Minibinder variants against a WXG100 family protein

The target is a WXG100 family type VII secretion target from Micromonosporaceae.

Target sequence: MGDFNYNSPQVIRAATDAIRKESKKWYRLSDRMERIHQTTSSLTLELTAFMVVDPATGQIGAADLKSAYEQVHDKLTMLFKQATTEFELFGDALRRAADAYERSDANSAINLNEIWTGK

Starting binder sequence: MNLLEMTEAFLETTPLTDTQKSFVRHVARQLHKHLEKDGIDVDDDDIEIAVQIIVRSVVEVTQPN

Computed backbone of the complex, before any changes:
Amino acid sequence: MGDFNYNSPQVIRAATDAIRKESKKWYRLSDRMERIHQTTSSLTLELTAFMVVDPATGQIGAADLKSAYEQVHDKLTMLFKQATTEFELFGDALRRAADAYERSDANSAINLNEIWTGK
Amino acid sequence: MNLLEMTEAFLETTPLTDTQKSFVRHVARQLHKHLEKDGIDVDDDDIEIAVQIIVRSVVEVTQPN
Repeated sequence: MGDFNYNSPQVIRAATDAIRKESKKWYRLSDRMERIHQTTSSLTLELTAFMVVDPATGQIGAADLKSAYEQVHDKLTMLFKQATTEFELFGDALRRAADAYERSDANSAINLNEIWTGK
Repeated sequence: MNLLEMTEAFLETTPLTDTQKSFVRHVARQLHKHLEKDGIDVDDDDIEIAVQIIVRSVVEVTQPN
């Protein structure tokens, strides 16, 4: 009698709605990460932003800095692309879980009856 | 909080070398500038993820070994 009224189909539908909202949040995160990923192609090394300059060999320092920056840029680009993919996959998983939950509402109602009748 | 502000807050509490901090600041400034230029709307969750990715990219490339 007590908690059953608040754990009824209304709670299950609210949980499904919450899962779908969370899925949409991950898709939006993925979309924004993809826009950031696209923006990374516009990032360039501006040497004036760095204060590490060897006055005796400044051009050699600049070449080393350029190489390090290119490696950072490659890694950054890769990580934003990976985040885009992983967030999309996570959104997909939540979406499929909500879809399966709705289908199994009918199956879960049947299975819940079997569980209840068994115990 | 914007990307630059969150980056500085993170750098104040994170043990990085001066070179690593310079790289992080440069990348954060560049990314912030281009996000604003392109009108890309980012929220606090996006900014937290971006800071972590920037720091991770710099640390992984600039670690000795």

Every structure and every effect on binding here comes from a computational prediction of the interface, not from measurement.

The starting binder is the first template, meaning the best design so far, and it receives V27I, A50S and S57N. Binder V27 and A50 touch target L76 and F80 respectively, while binder S57 lies against target K75 and L76 and hydrogen bonds to the latter's backbone. The variant is predicted to bind far worse and is dropped. It cannot be placed reliably on the target; added bulk or polarity may disturb this hydrophobic patch.

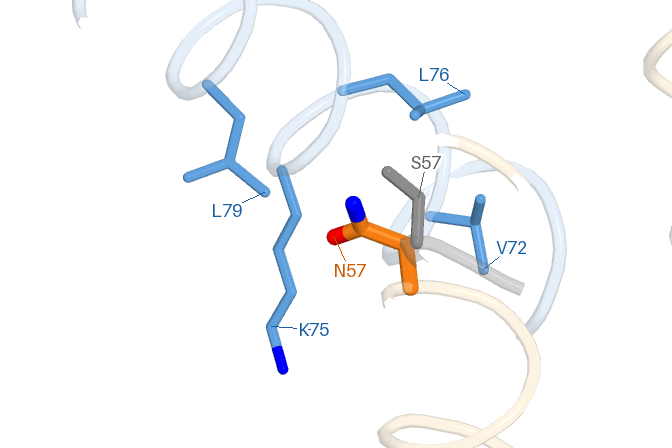
S57N with target V72, K75, L76 and L79, showing the old side chain in gray, the new one in orange and target residues in blue. The close-ups each come from a single predicted structure, whose polar contacts are dashed; the description keeps to bonds found in a majority of the models.

The next variant combines H34S, D45R and I53K. Binder H34 contacts target T39, S42 and L43, binder D45 grazes target L29, and binder I53 rests on target L79 and F80. Computed binding goes down, so the template stays. R45 gains contact with L29, but S34 loses the histidine's hydrogen bond to the S42 backbone and most of its packing, and K53 puts a charge against hydrophobic residues. Either could explain the decline.

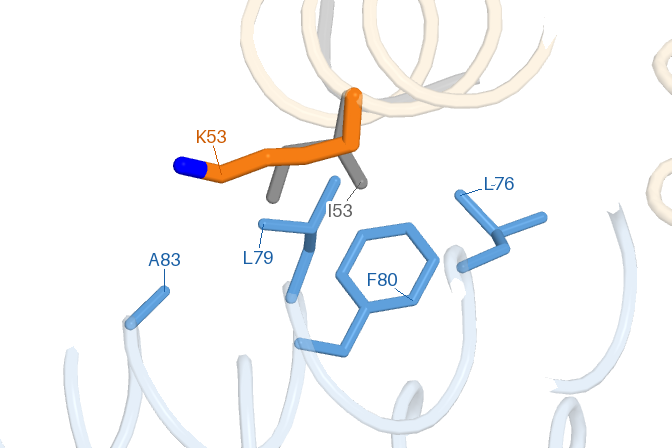
I53K with target L76, L79, F80 and A83.

A50I enlarges a side chain in the binder's third helix that touches target F80. The modelled interaction is about the same, and the substitution is not kept. The isoleucine also reaches target I36, but binder Q30 loses a hydrogen bond to the backbone of target T44, perhaps offsetting the gain.

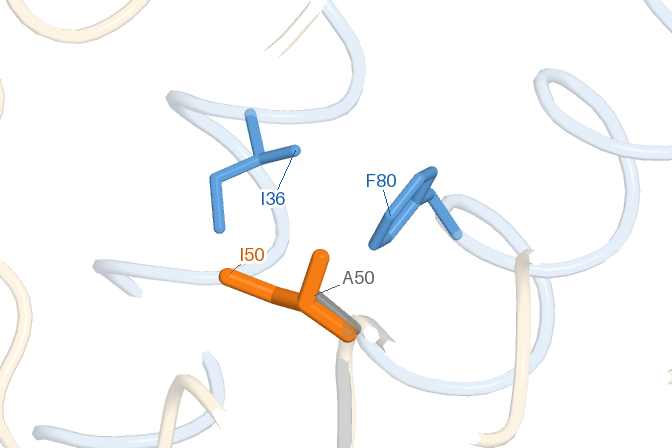
A50I with target I36 and F80.

I53F puts an aromatic ring where isoleucine meets target L79 and F80. It is predicted to destabilize the complex and is set aside. No dependable binding mode emerges, so the contacts offer no explanation.

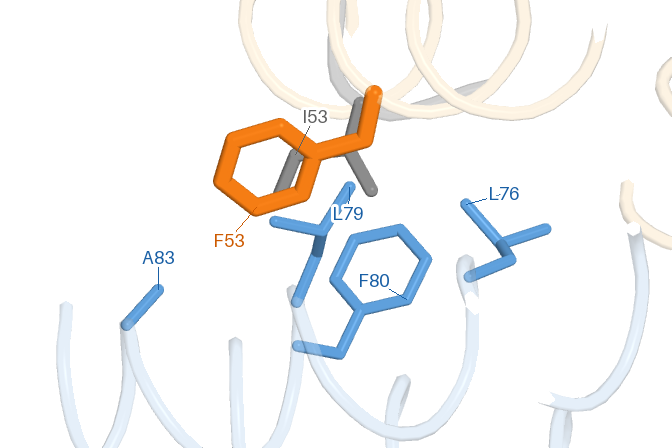
I53F with target L76, L79, F80 and A83.

F23L and V58A shrink two binder residues: F23, which sits against target F50, L65 and Y69, and V58, which brushes target V72. The modelled interaction gets much weaker, leaving the template unchanged. The binder's placement becomes uncertain, possibly because it has less hydrophobic surface to bury.

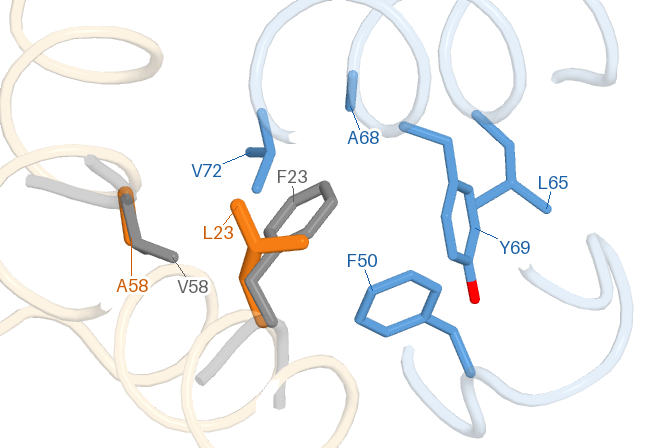
F23L and V58A with target F50, L65, Y69 and V72.

E60Q neutralizes the binder glutamate that forms a salt bridge with target K75. Computed binding goes down sharply, and E60 stays. The resulting structure is unreliable, but glutamine is close to glutamate in size, which points to the lost charge as the cause.

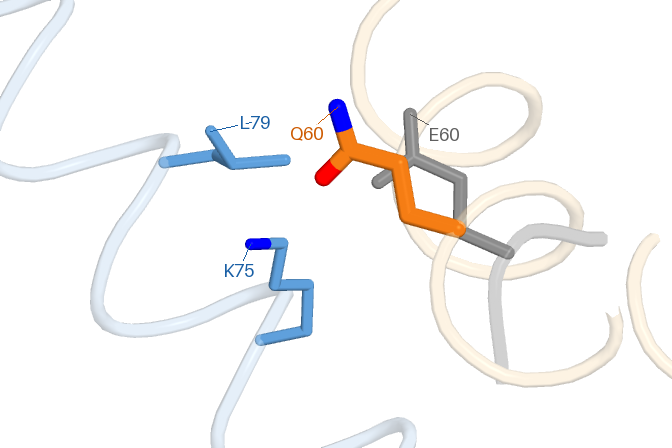
E60Q with target K75 and L79.

F23M and Q30E both alter the binder's second helix, where F23 touches target F50, L65 and Y69, and Q30 hydrogen bonds to target E46 and the T44 backbone. This variant is predicted to bind better and becomes the template. M23 keeps the Y69 contact, E30 lies against target L43, and binder H34 trades its hydrogen bond to target S42 for one to E46. That rearrangement may help, but E30 also brings a like charge near E46, so the contacts do not clearly explain the gain.

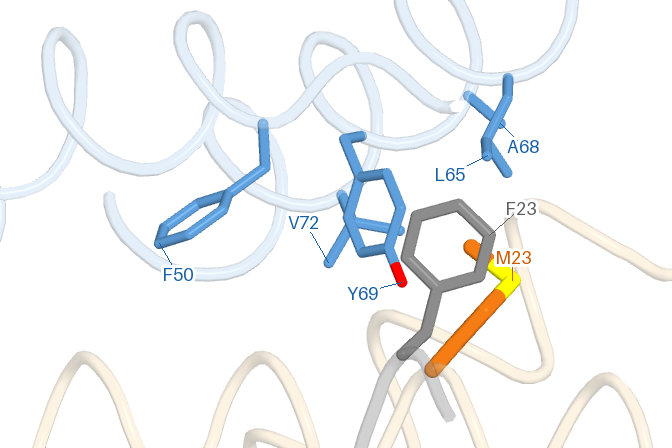
F23M with target F50, L65, A68 and Y69.

On this template, E30F replaces the glutamate beside target L43 and E46, and R56K replaces an arginine touching target L79. The pair is predicted to destabilize the complex greatly and is discarded. K56 still touches L79, while F30 meets target E46, L47 and F50. Binder H26 loses its own contact with F50, suggesting that the new ring displaces a neighbor.

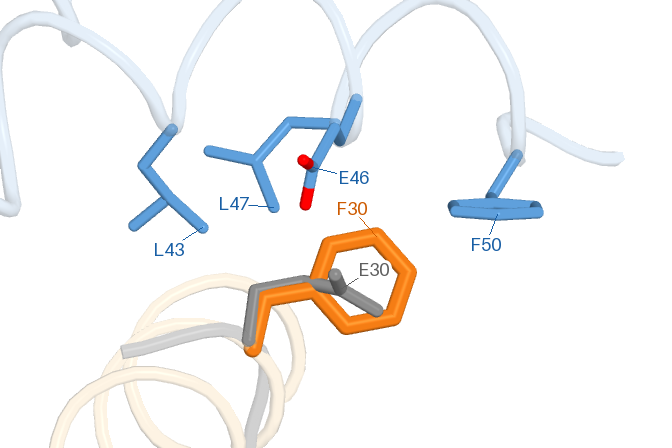
E30F with target L43, E46, L47 and F50.

E30V, D38V and D46N remove three negative charges from the binder. E30 adjoins target L43, D38 hydrogen bonds to target T39, and D46 touches target M33 and forms a salt bridge with target R32. Predicted binding is far worse, and none is kept. The complex has no well-defined arrangement; losing the hydrogen bond or the salt bridge is a plausible reason.

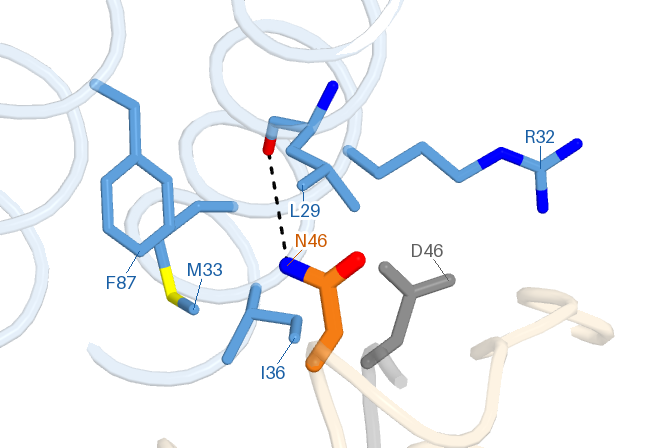
D46N with target L29, R32, M33 and I36.

K37E reverses a binder charge that has no lasting target contact, and I54L reshapes a side chain resting on target L76. Together they make the modelled interaction much weaker, so the template holds. Without a trustworthy structure, the effects of charge and shape cannot be separated.

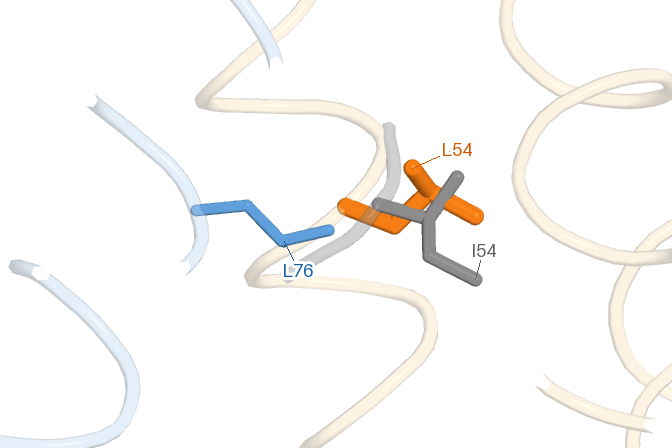
I54L with target L76.

Another variant carries E30K, L35F and E60S. Binder E30 is near target L43 and E46, binder L35 lightly contacts target I36, and binder E60 pairs with target K75. Computed binding falls steeply and the variant is dropped. Its position on the target is unresolved, though E60Q suggests that losing the K75 salt bridge could be enough.

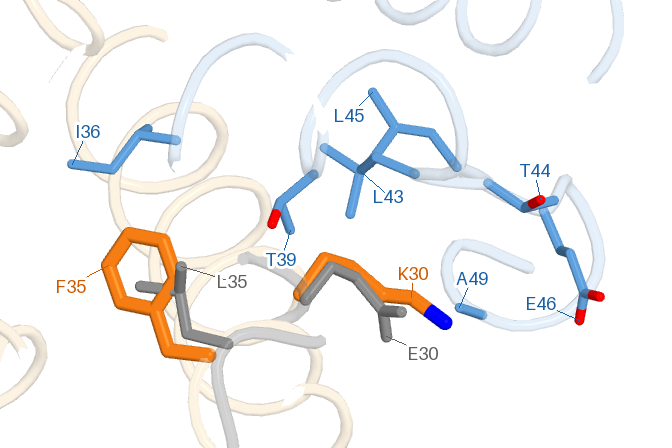
E30K and L35F with target I36, T39, L43 and E46.

L31V shortens a binder leucine nestled among target I36, L43 and F80. This is predicted to bind far worse, and the leucine stays. Valine only skims target T40, L43 and L76, and is probably too short to fill the space.

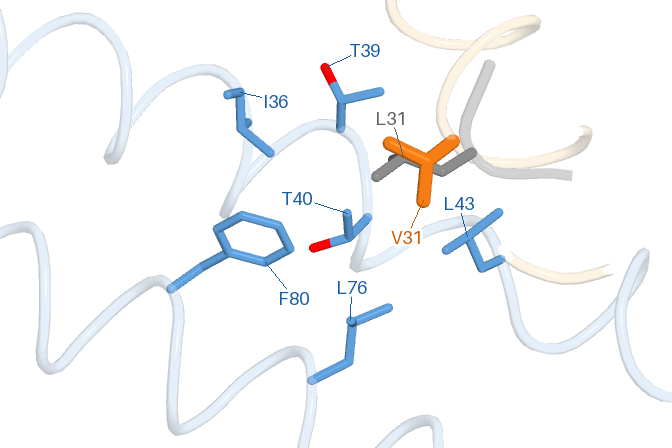
L31V with target I36, T40, L43, L76 and F80.

E30R, D41Y and V61L come together. Binder E30 borders target L43 and E46, binder loop residue D41 grazes target R32, and binder V61 fits against target A68, Q71 and V72. The modelled interaction gets far weaker, and all three are left behind. The predicted geometry is too uncertain to show which is responsible.

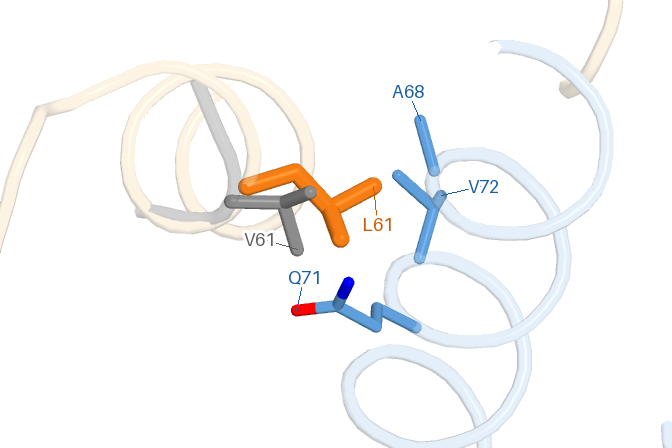
V61L, overlaid on the template's pose, with target A68, Q71 and V72.

D43N neutralizes a binder loop residue that forms a salt bridge with target R32. It is predicted to stabilize the complex and joins the template. N43 has only marginal contact with R32, so the contacts do not account for the improvement. Binder D46 also pairs with that arginine, which may make a second acid unnecessary.

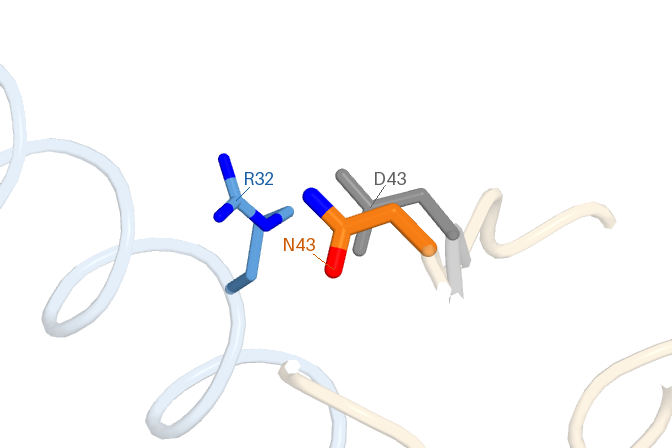
D43N with target R32.

D45I, A50I and I53F all lie in the binder's third helix. D45 has no consistent target contact, A50 touches target F80, and I53 touches target L76, L79 and F80. Computed binding goes up, and all three are carried forward. I45 brushes target L29, I50 spans target I36 and F80, and F53 covers target L79, F80 and A83. On the starting binder, A50I alone is neutral and I53F alone is unfavorable, so the benefit may depend on the combination, on I45 or on the substitutions already adopted.

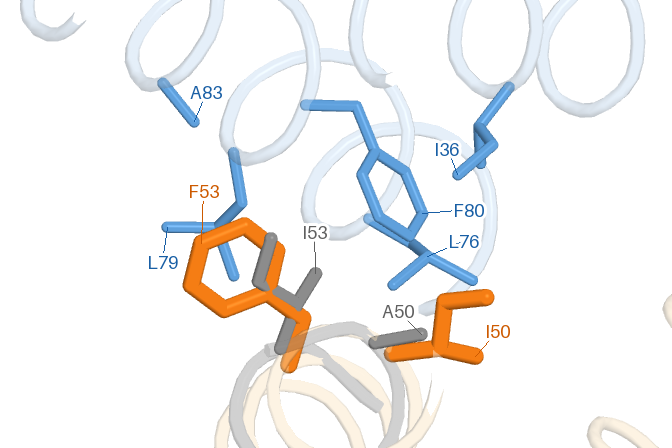
I53F and A50I with target I36, L79, F80 and A83.

I50M places a more flexible side chain where isoleucine contacts target I36 and F80. Predicted binding is essentially unchanged, and the template keeps I50. Methionine reaches the same residues, suggesting some tolerance for different hydrophobic shapes.

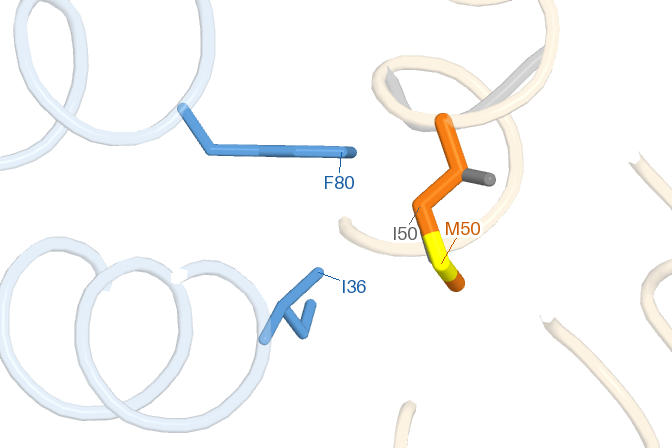
I50M with target I36 and F80.

D46F replaces the binder aspartate against target R32 and M33, while F53M replaces the ring over target L79, F80 and A83. The variant is predicted to bind much worse and is not adopted. It finds no convincing fit. Phenylalanine cannot keep the R32 salt bridge, a likely cost, although F53M may contribute.

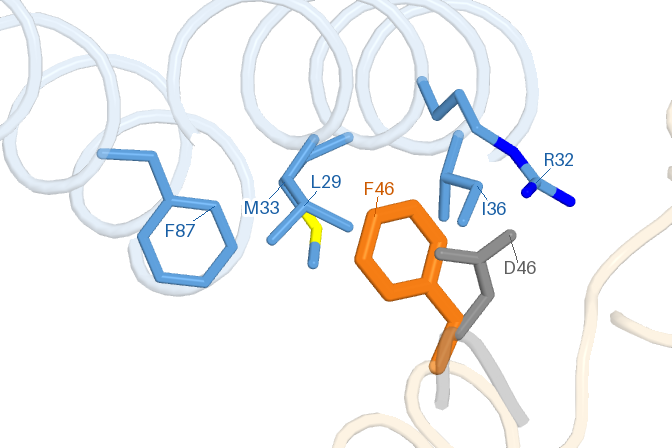
D46F with target L29, R32, M33 and F87.

L31Y, I45Q and V61M change three binder hydrophobes. L31 touches target F80, I45 just reaches target L29, and V61 meets target A68, Q71 and V72. The set is predicted to destabilize the complex strongly, and the template stands. Y31 hydrogen bonds to target T40 and contacts target L43, L76 and F80, Q45 rests on L29, and M61 keeps the valine's partners. However, binder L35 loses target I36 and T39, and binder I40 loses target R35, so the larger tyrosine may be prying that region away.

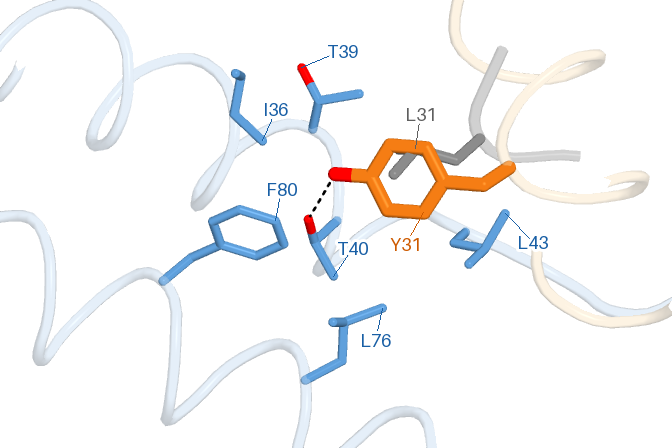
L31Y with target I36, T39, T40, L43 and F80.

The best design overall carries F23M, Q30E, D43N, D45I, A50I and I53F. It is predicted to bind far better than the starting binder, with a confidently modelled interface.

Final binder sequence: MNLLEMTEAFLETTPLTDTQKSMVRHVARELHKHLEKDGIDVNDIDIEIIVQFIVRSVVEVTQPN

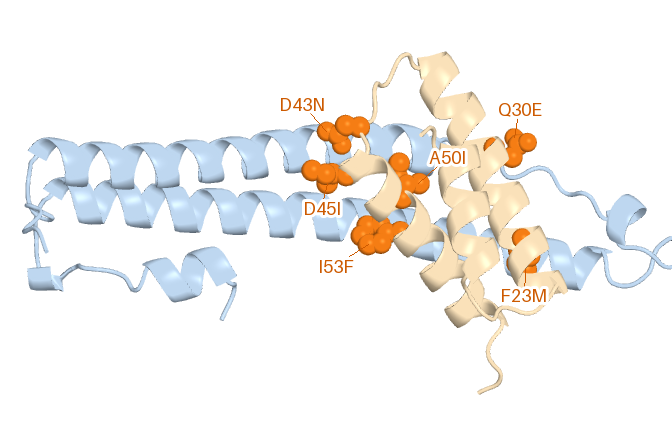
The final complex, with the target in pale blue, the binder in pale orange and side chains that differ from the start as orange spheres.

The predictions favor a binder whose second and third helices cover the target's hydrophobic surface around I36, L76, L79 and F80. Binder position 31 does best with leucine, position 50 accepts isoleucine or methionine, and phenylalanine at 53 is favored only in combination with other substitutions. Binder L35, I49 and I54 extend this face, while binder M23, H26 and V27 gather on target Y69, and binder S57, V58 and V61 on target V72.

Among polar contacts, the predictions favor keeping binder E60 opposite target K75. With less direct evidence, they also favor binder D46 opposite target R32, the hydrogen bonds from binder D38 and S57, and glutamate at position 30. Binder position 43 does better as neutral asparagine, so not every salt bridge is worth keeping. The clearest changes to avoid are shortening L31 and neutralizing E60. Variants with a large ring at 30, 31 or 46, lysine at 53 or a longer side chain at 61 also have weaker computed binding, though each carries other substitutions too.